# Tuning a minibinder against a DUF4476 protein

The starting design is a 70-residue minibinder that lays four strands across helices and a loop of its target, a DUF4476 domain-containing protein from a Gemmatimonadota bacterium.

Target sequence: MLKIGVKLGWNFPAIRDDDLISYAEVCSSDRDRNEMMEVVAPHFEGGFTQWSATRLLWAFTFDSGRLDAVELFQEELQELSEQDRRYILREFSQGSSREKAEELLLR

Starting binder: MRLQKLMEVSKEEAKRIFKENGLDPEIVDIVANHSKPILVSFPIPPKNGKRRMLFLVRVSGKLYIALYSD

Binder L6, V57, V59 and Y64 gather around the target's helical M36, while binder L39, S41 and F55 meet its loop residue F12. Binder S60 hydrogen-bonds to target D32 and E35, and binder K62 forms a salt bridge with that same aspartate.

All structures and outcomes here come from computation, with no affinity measured. Each design mutates the incumbent, meaning the best binder so far, and mutation positions always refer to the binder.

## Design 1

Q: Binder R2 lies near the like-charged target R16, Q4 grazes target Y23, and L39 rests against target F12 and V39. What follows from R to Y at position 2, Q to A at position 4 and L to V at position 39?

A: A predicted loss, so the starting design stays. Positions 2 and 4 make no lasting contact, and the valine loses target F12. Reduced packing may outweigh any relief of charge repulsion.

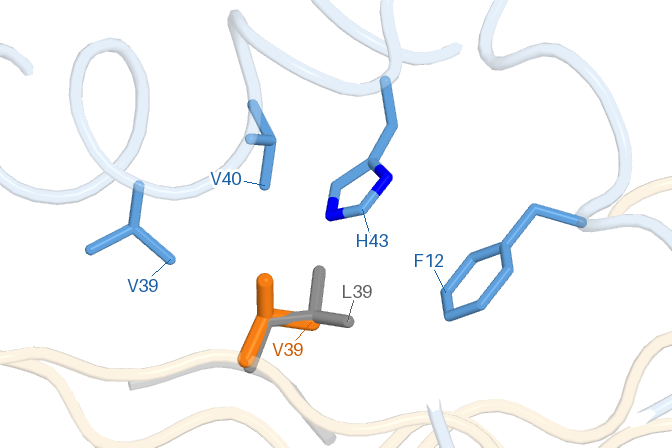
L to V at position 39, with the old side chain gray, the new one orange, and target F12, V39, V40 and H43 blue. Each close-up shows one of several predicted models, with close polar atoms joined by dashes; only those that persist from model to model count as bonds in the text.

## Design 2

Q: Binder S35 and G61 sit in loops, and neither engages the target. What comes of S to D at position 35 and G to S at position 61?

A: The design is predicted to bind better and becomes the incumbent. Neither new residue engages the target, while binder P43 leaves target W10 and binder S60 loses a hydrogen bond to target E35. The contacts do not explain the gain.

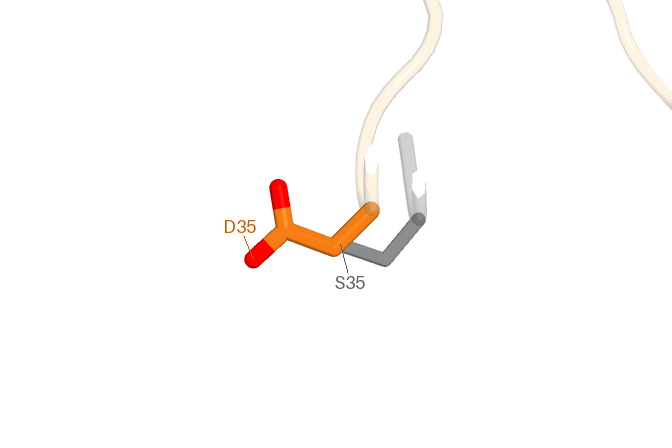
S to D at position 35, with no target residue near enough to draw.

## Design 3

Q: Binder L39 touches target V39, and V59 nestles against target D32, E35 and M36. How do L to I at position 39 and V to A at position 59 fare?

A: They bring a large predicted loss and are dropped. Isoleucine adds target F12, but alanine no longer reaches target D32. Thinner packing against the helix is a plausible cause, though isoleucine's different branching may also matter.

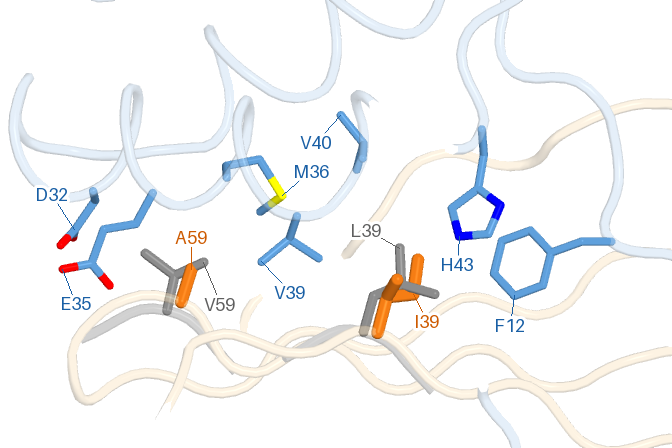
L to I at position 39 and V to A at position 59, with target F12, D32, E35, M36 and V39.

## Design 4

Q: Binder H34, in a loop, has no stable partner on the target, S41 touches target F12, and F55 covers target F12 and P13. What about H to Y at position 34, S to K at position 41 and F to L at position 55?

A: Together they are predicted to improve binding, and all carry forward. The binder resettles, bringing its K41 and L39 against target H43 and taking its M53 off target W10. Binder L55 only brushes target Y23, and Y34 stays unengaged. Lysine's reach and a smaller residue at position 55 may allow a better seating.

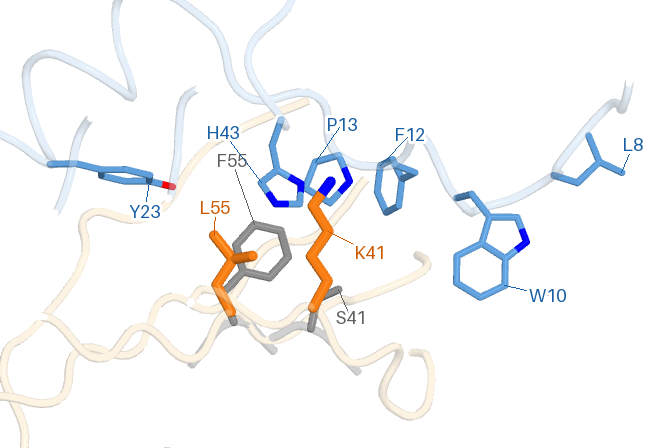
S to K at position 41 and F to L at position 55, with target W10, F12, P13, Y23 and H43.

## Design 5

Q: On the binder's fourth strand, Y64 lies against target V26 and M36, and S69 skims target F12. What do Y to W at position 64 and S to P at position 69 do?

A: They are predicted to impair binding, and the incumbent stands. Tryptophan keeps the same partners, while proline loses the light contact. The bigger ring may fit less well, or proline, which lacks a backbone amide hydrogen, may disturb the strand.

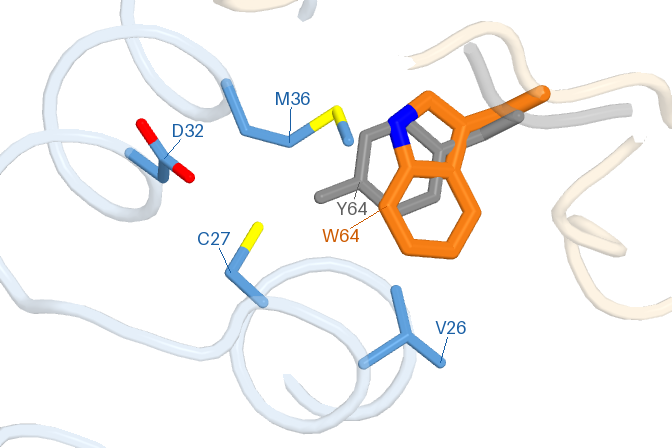
Y to W at position 64, beside target V26, C27, D32 and M36.

## Design 6

Q: Binder L6 meets target Y23 and M36, and L39 meets target V39, V40 and H43. What happens with L to K at position 6 and L to F at position 39?

A: This design is predicted to bind far worse and is set aside. The new lysine disengages. Phenylalanine adds target F12 and I15, but the binder moves and its K41 leaves target H43. Both a charge in a hydrophobic patch and a bulky ring could be responsible.

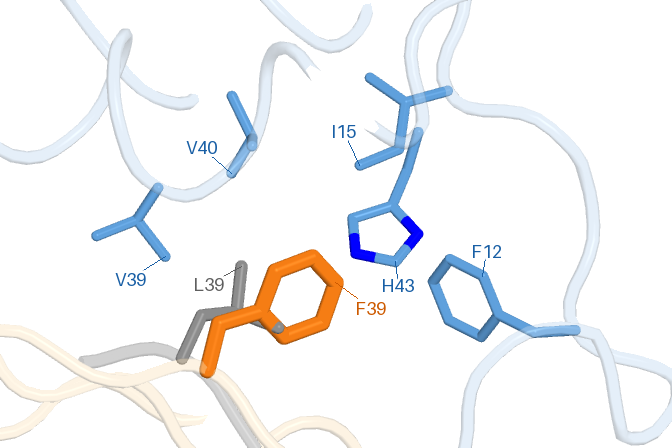
L to F at position 39, among target F12, I15, V39, V40 and H43.

## Design 7

Q: Binder L3 touches target P13 and D19, while S60 hydrogen-bonds to target D32 and has a backbone hydrogen bond with target E35. What results from L to D at position 3 and S to M at position 60?

A: Predicted binding is about the same, so the incumbent remains. The aspartate loses contact. Methionine gives up the bond to target D32 but lies along target R31 and E35, keeping the backbone bond. New packing may offset what is lost.

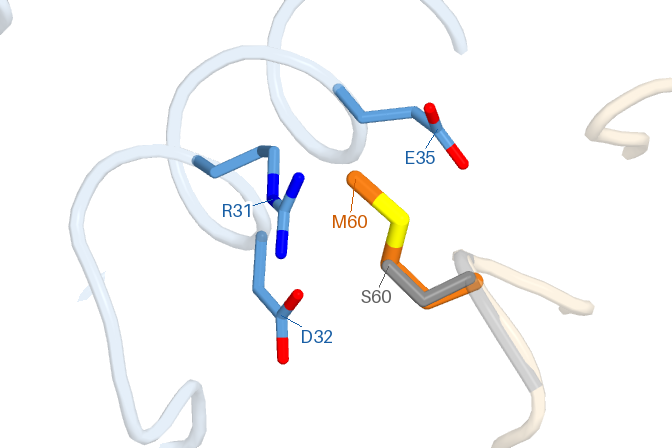
S to M at position 60, near target R31, D32 and E35.

## Design 8

Q: Binder L39 sits against target V39, V40 and H43, and the terminal D70 touches target F12. Where do L to Y at position 39 and D to T at position 70 lead?

A: To a large predicted loss, and neither is kept. Tyrosine adds target I15, while threonine lets go of the target. The binder repositions, parting its P37 from target E35 and its K41 from target H43. As in design 6, a ring here may lever neighbors away.

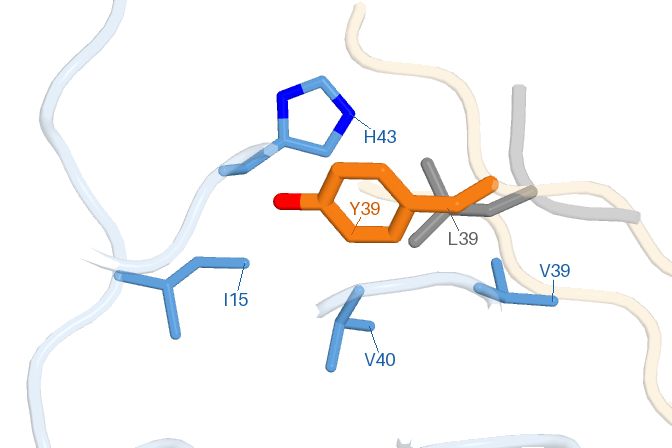
L to Y at position 39, with target I15, V39, V40 and H43.

## Design 9

Q: Binder L39 contacts target V39, V40 and H43, whereas L55 just reaches target Y23. What is the effect of L to A at position 39 and L to I at position 55?

A: The pair is predicted to impair binding and is discarded. Alanine packs only against target V39, though it gains a backbone hydrogen bond with target H43. Isoleucine grazes target I15 and Y23. A methyl group probably underfills the space at position 39.

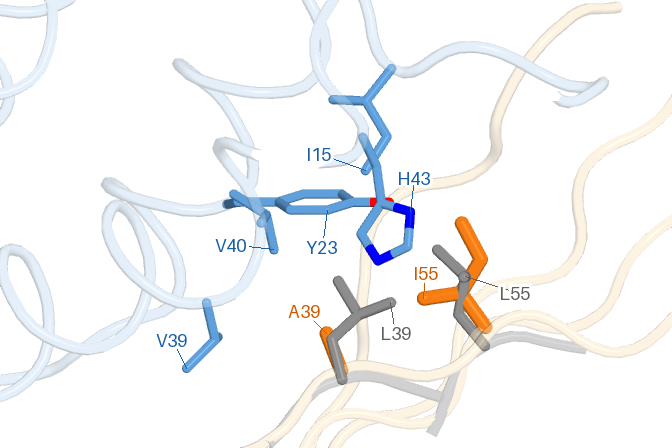
L to A at position 39 and L to I at position 55, with target I15, Y23, V39, V40 and H43.

## Design 10

Q: On the binder's second strand, I38 brushes target V39 and K41 leans on target H43. How do I to F at position 38 and K to I at position 41 compare?

A: The result is predicted to bind worse, leaving the incumbent in place. Phenylalanine remains peripheral, and isoleucine meets target F12 and P13 instead of H43. Binder M53 trades target F12 for W10. A short, branched residue at position 41 may suit this spot less well than flexible lysine.

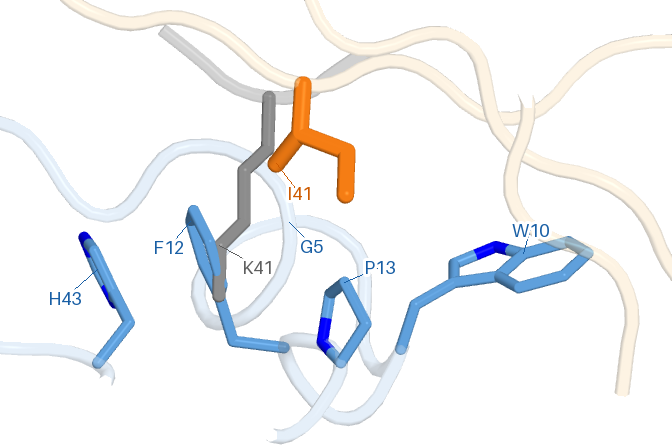
K to I at position 41, with target W10, F12, P13 and H43.

## Design 11

Q: Binder L3 contacts target P13 and D19, and Y64 covers target V26 and M36. What follows from L to M at position 3 and Y to K at position 64?

A: A steep predicted loss, so both are dropped. Methionine meets target D19 and Y23, while lysine only skims the tyrosine's former partners. Replacing a broad ring with a charged chain probably leaves that hydrophobic patch poorly covered.

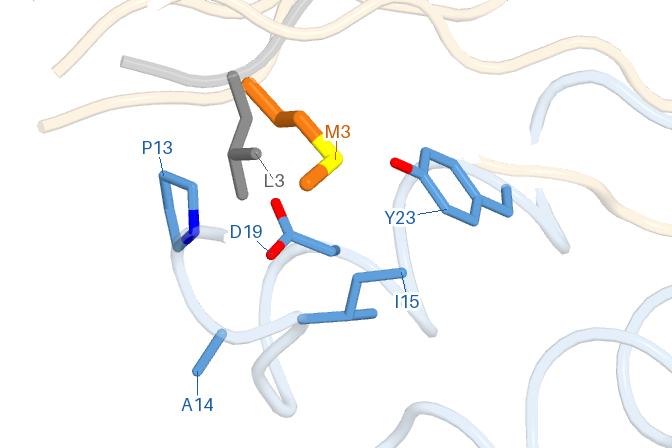
L to M at position 3, near target P13, I15, D19 and Y23.

## Design 12

Q: Binder L39 rests on target V39, V40 and H43, and Y64 on target V26 and M36. What about L to T at position 39 and Y to V at position 64?

A: They are predicted to impair binding, and the incumbent holds. Valine retains tyrosine's partners, but threonine makes only glancing contact with target V39 and H43. The binder moves, and its K41 leaves target H43. The smaller side chains probably fill the interface less fully.

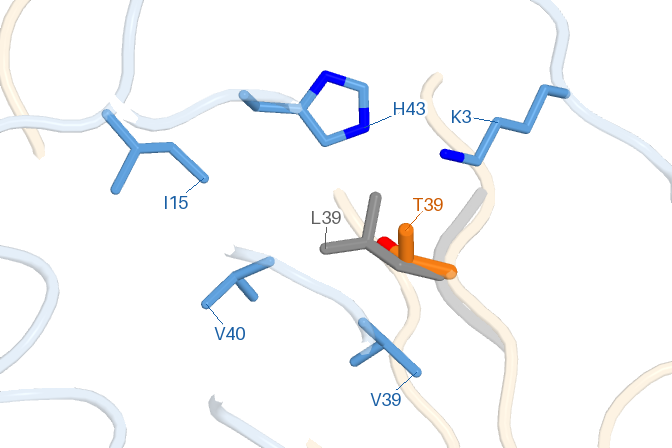
L to T at position 39, with target I15, V39, V40 and H43.

## Design 13

Q: Binder M53 touches target F12 and P13, S60 hydrogen-bonds with target D32 and E35, and Y64 meets target V26 and M36. What comes of M to Y at position 53, S to N at position 60 and Y to F at position 64?

A: A predicted loss, and none carries forward. Each position keeps its partners, and asparagine even adds a hydrogen bond to target E35. The contacts offer no clear explanation.

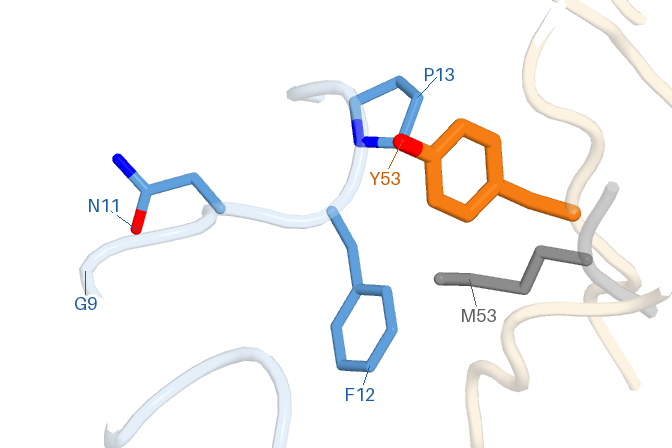
M to Y at position 53, beside target G9, N11, F12 and P13.

## Design 14

Q: Binder L39 meets target V39, V40 and H43, while S60 hydrogen-bonds with target D32 and E35. How do L to V at position 39 and S to L at position 60 fare?

A: Predicted binding is essentially unchanged, and the incumbent stays. With the binder reseated, valine keeps only target V39, while leucine exchanges serine's hydrogen bonds for packing along target R31, D32 and E35. That packing may compensate for the shorter valine.

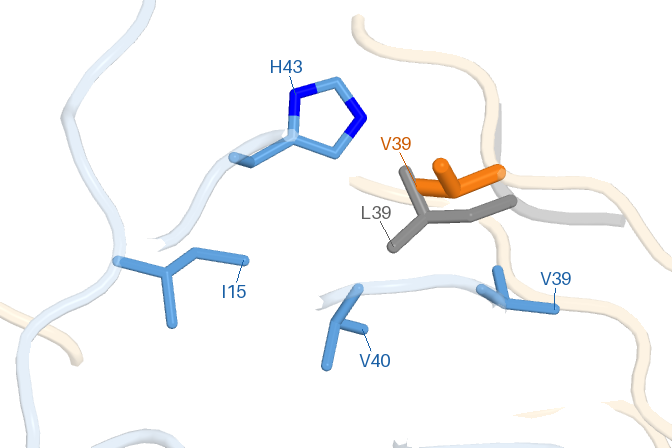
L to V at position 39, with target I15, V39, V40 and H43.

## Design 15

Q: Binder I38 grazes target V39, while K62 hydrogen-bonds to target S28 and pairs with target D32. What happens with I to L at position 38 and K to R at position 62?

A: A predicted gain makes this the incumbent. Leucine stays peripheral, and arginine keeps the salt bridge but loses the bond to target S28. Binder L6 trades target M36 for S22 and V26, and binder A66 gains target Y23. Arginine's broad charged group may pair well with aspartate, though the repacking could matter as much.

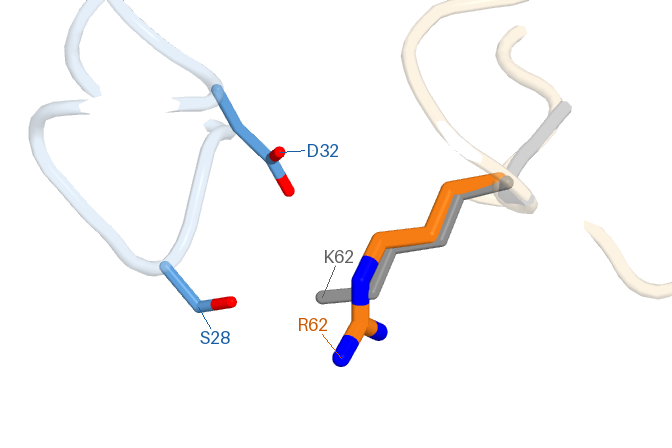
K to R at position 62, with target S28 and D32.

## Design 16

Q: Binder K41 now lies against target F12 and H43, hydrogen-bonding to the latter, and L55 touches target P13. What do K to H at position 41 and L to I at position 55 do?

A: Predicted binding stays roughly level, so neither is adopted. Histidine meets target G5 and F12, and isoleucine also touches F12. Binder L39 trades target V40 and H43 for F12, and binder P43 gains target W10. Added contact with the target's loop may balance that lost on its helix.

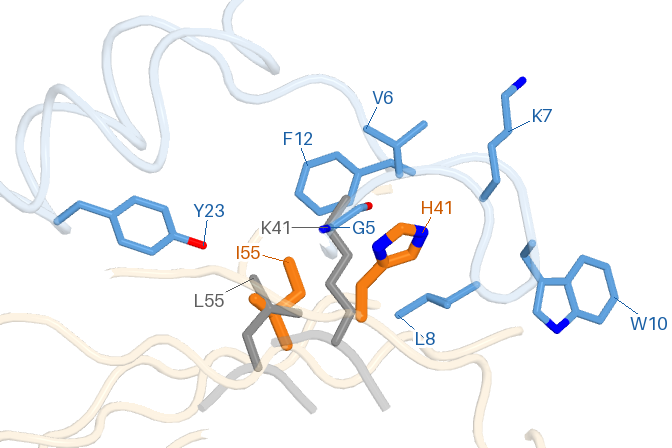
K to H at position 41 and L to I at position 55, with target G5, W10, F12 and Y23.

## What the target wants

Design 15 is the best overall. It has a confidently modelled interface and is predicted to bind far better than the start.

Final binder: MRLQKLMEVSKEEAKRIFKENGLDPEIVDIVANYDKPLLVKFPIPPKNGKRRMLLLVRVSSRLYIALYSD

It carries D35 and S61 from design 2, Y34, K41 and L55 from design 4, and its own L38 and R62.

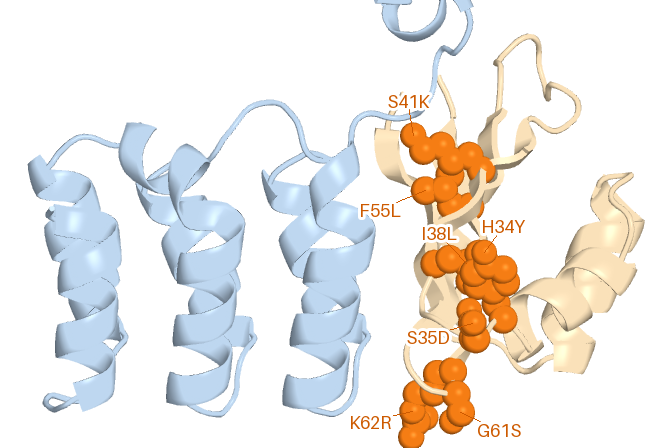
The final complex, with the target pale blue, the binder pale orange and side chains that differ from the start as orange spheres.

The predictions favor hydrophobic cover over the target's helices: binder L6 and Y64 around target V26, binder V57 and V59 against target M36, and binder L39 against target V39, V40 and H43. Leucine appears to fit position 39 best, since designs with rings there fare far worse and those with smaller residues at best break even.

Around that core, they favor arginine at position 62 opposite target D32 and lysine at position 41 reaching target H43, although histidine at 41 appears tolerated. Position 60 seems to accept either serine's hydrogen bonds or the packing of methionine or leucine.

They argue against lysine at position 6, alanine at position 59 and replacing the tyrosine at position 64. Because the mutations come in groups, each of these preferences remains an inference.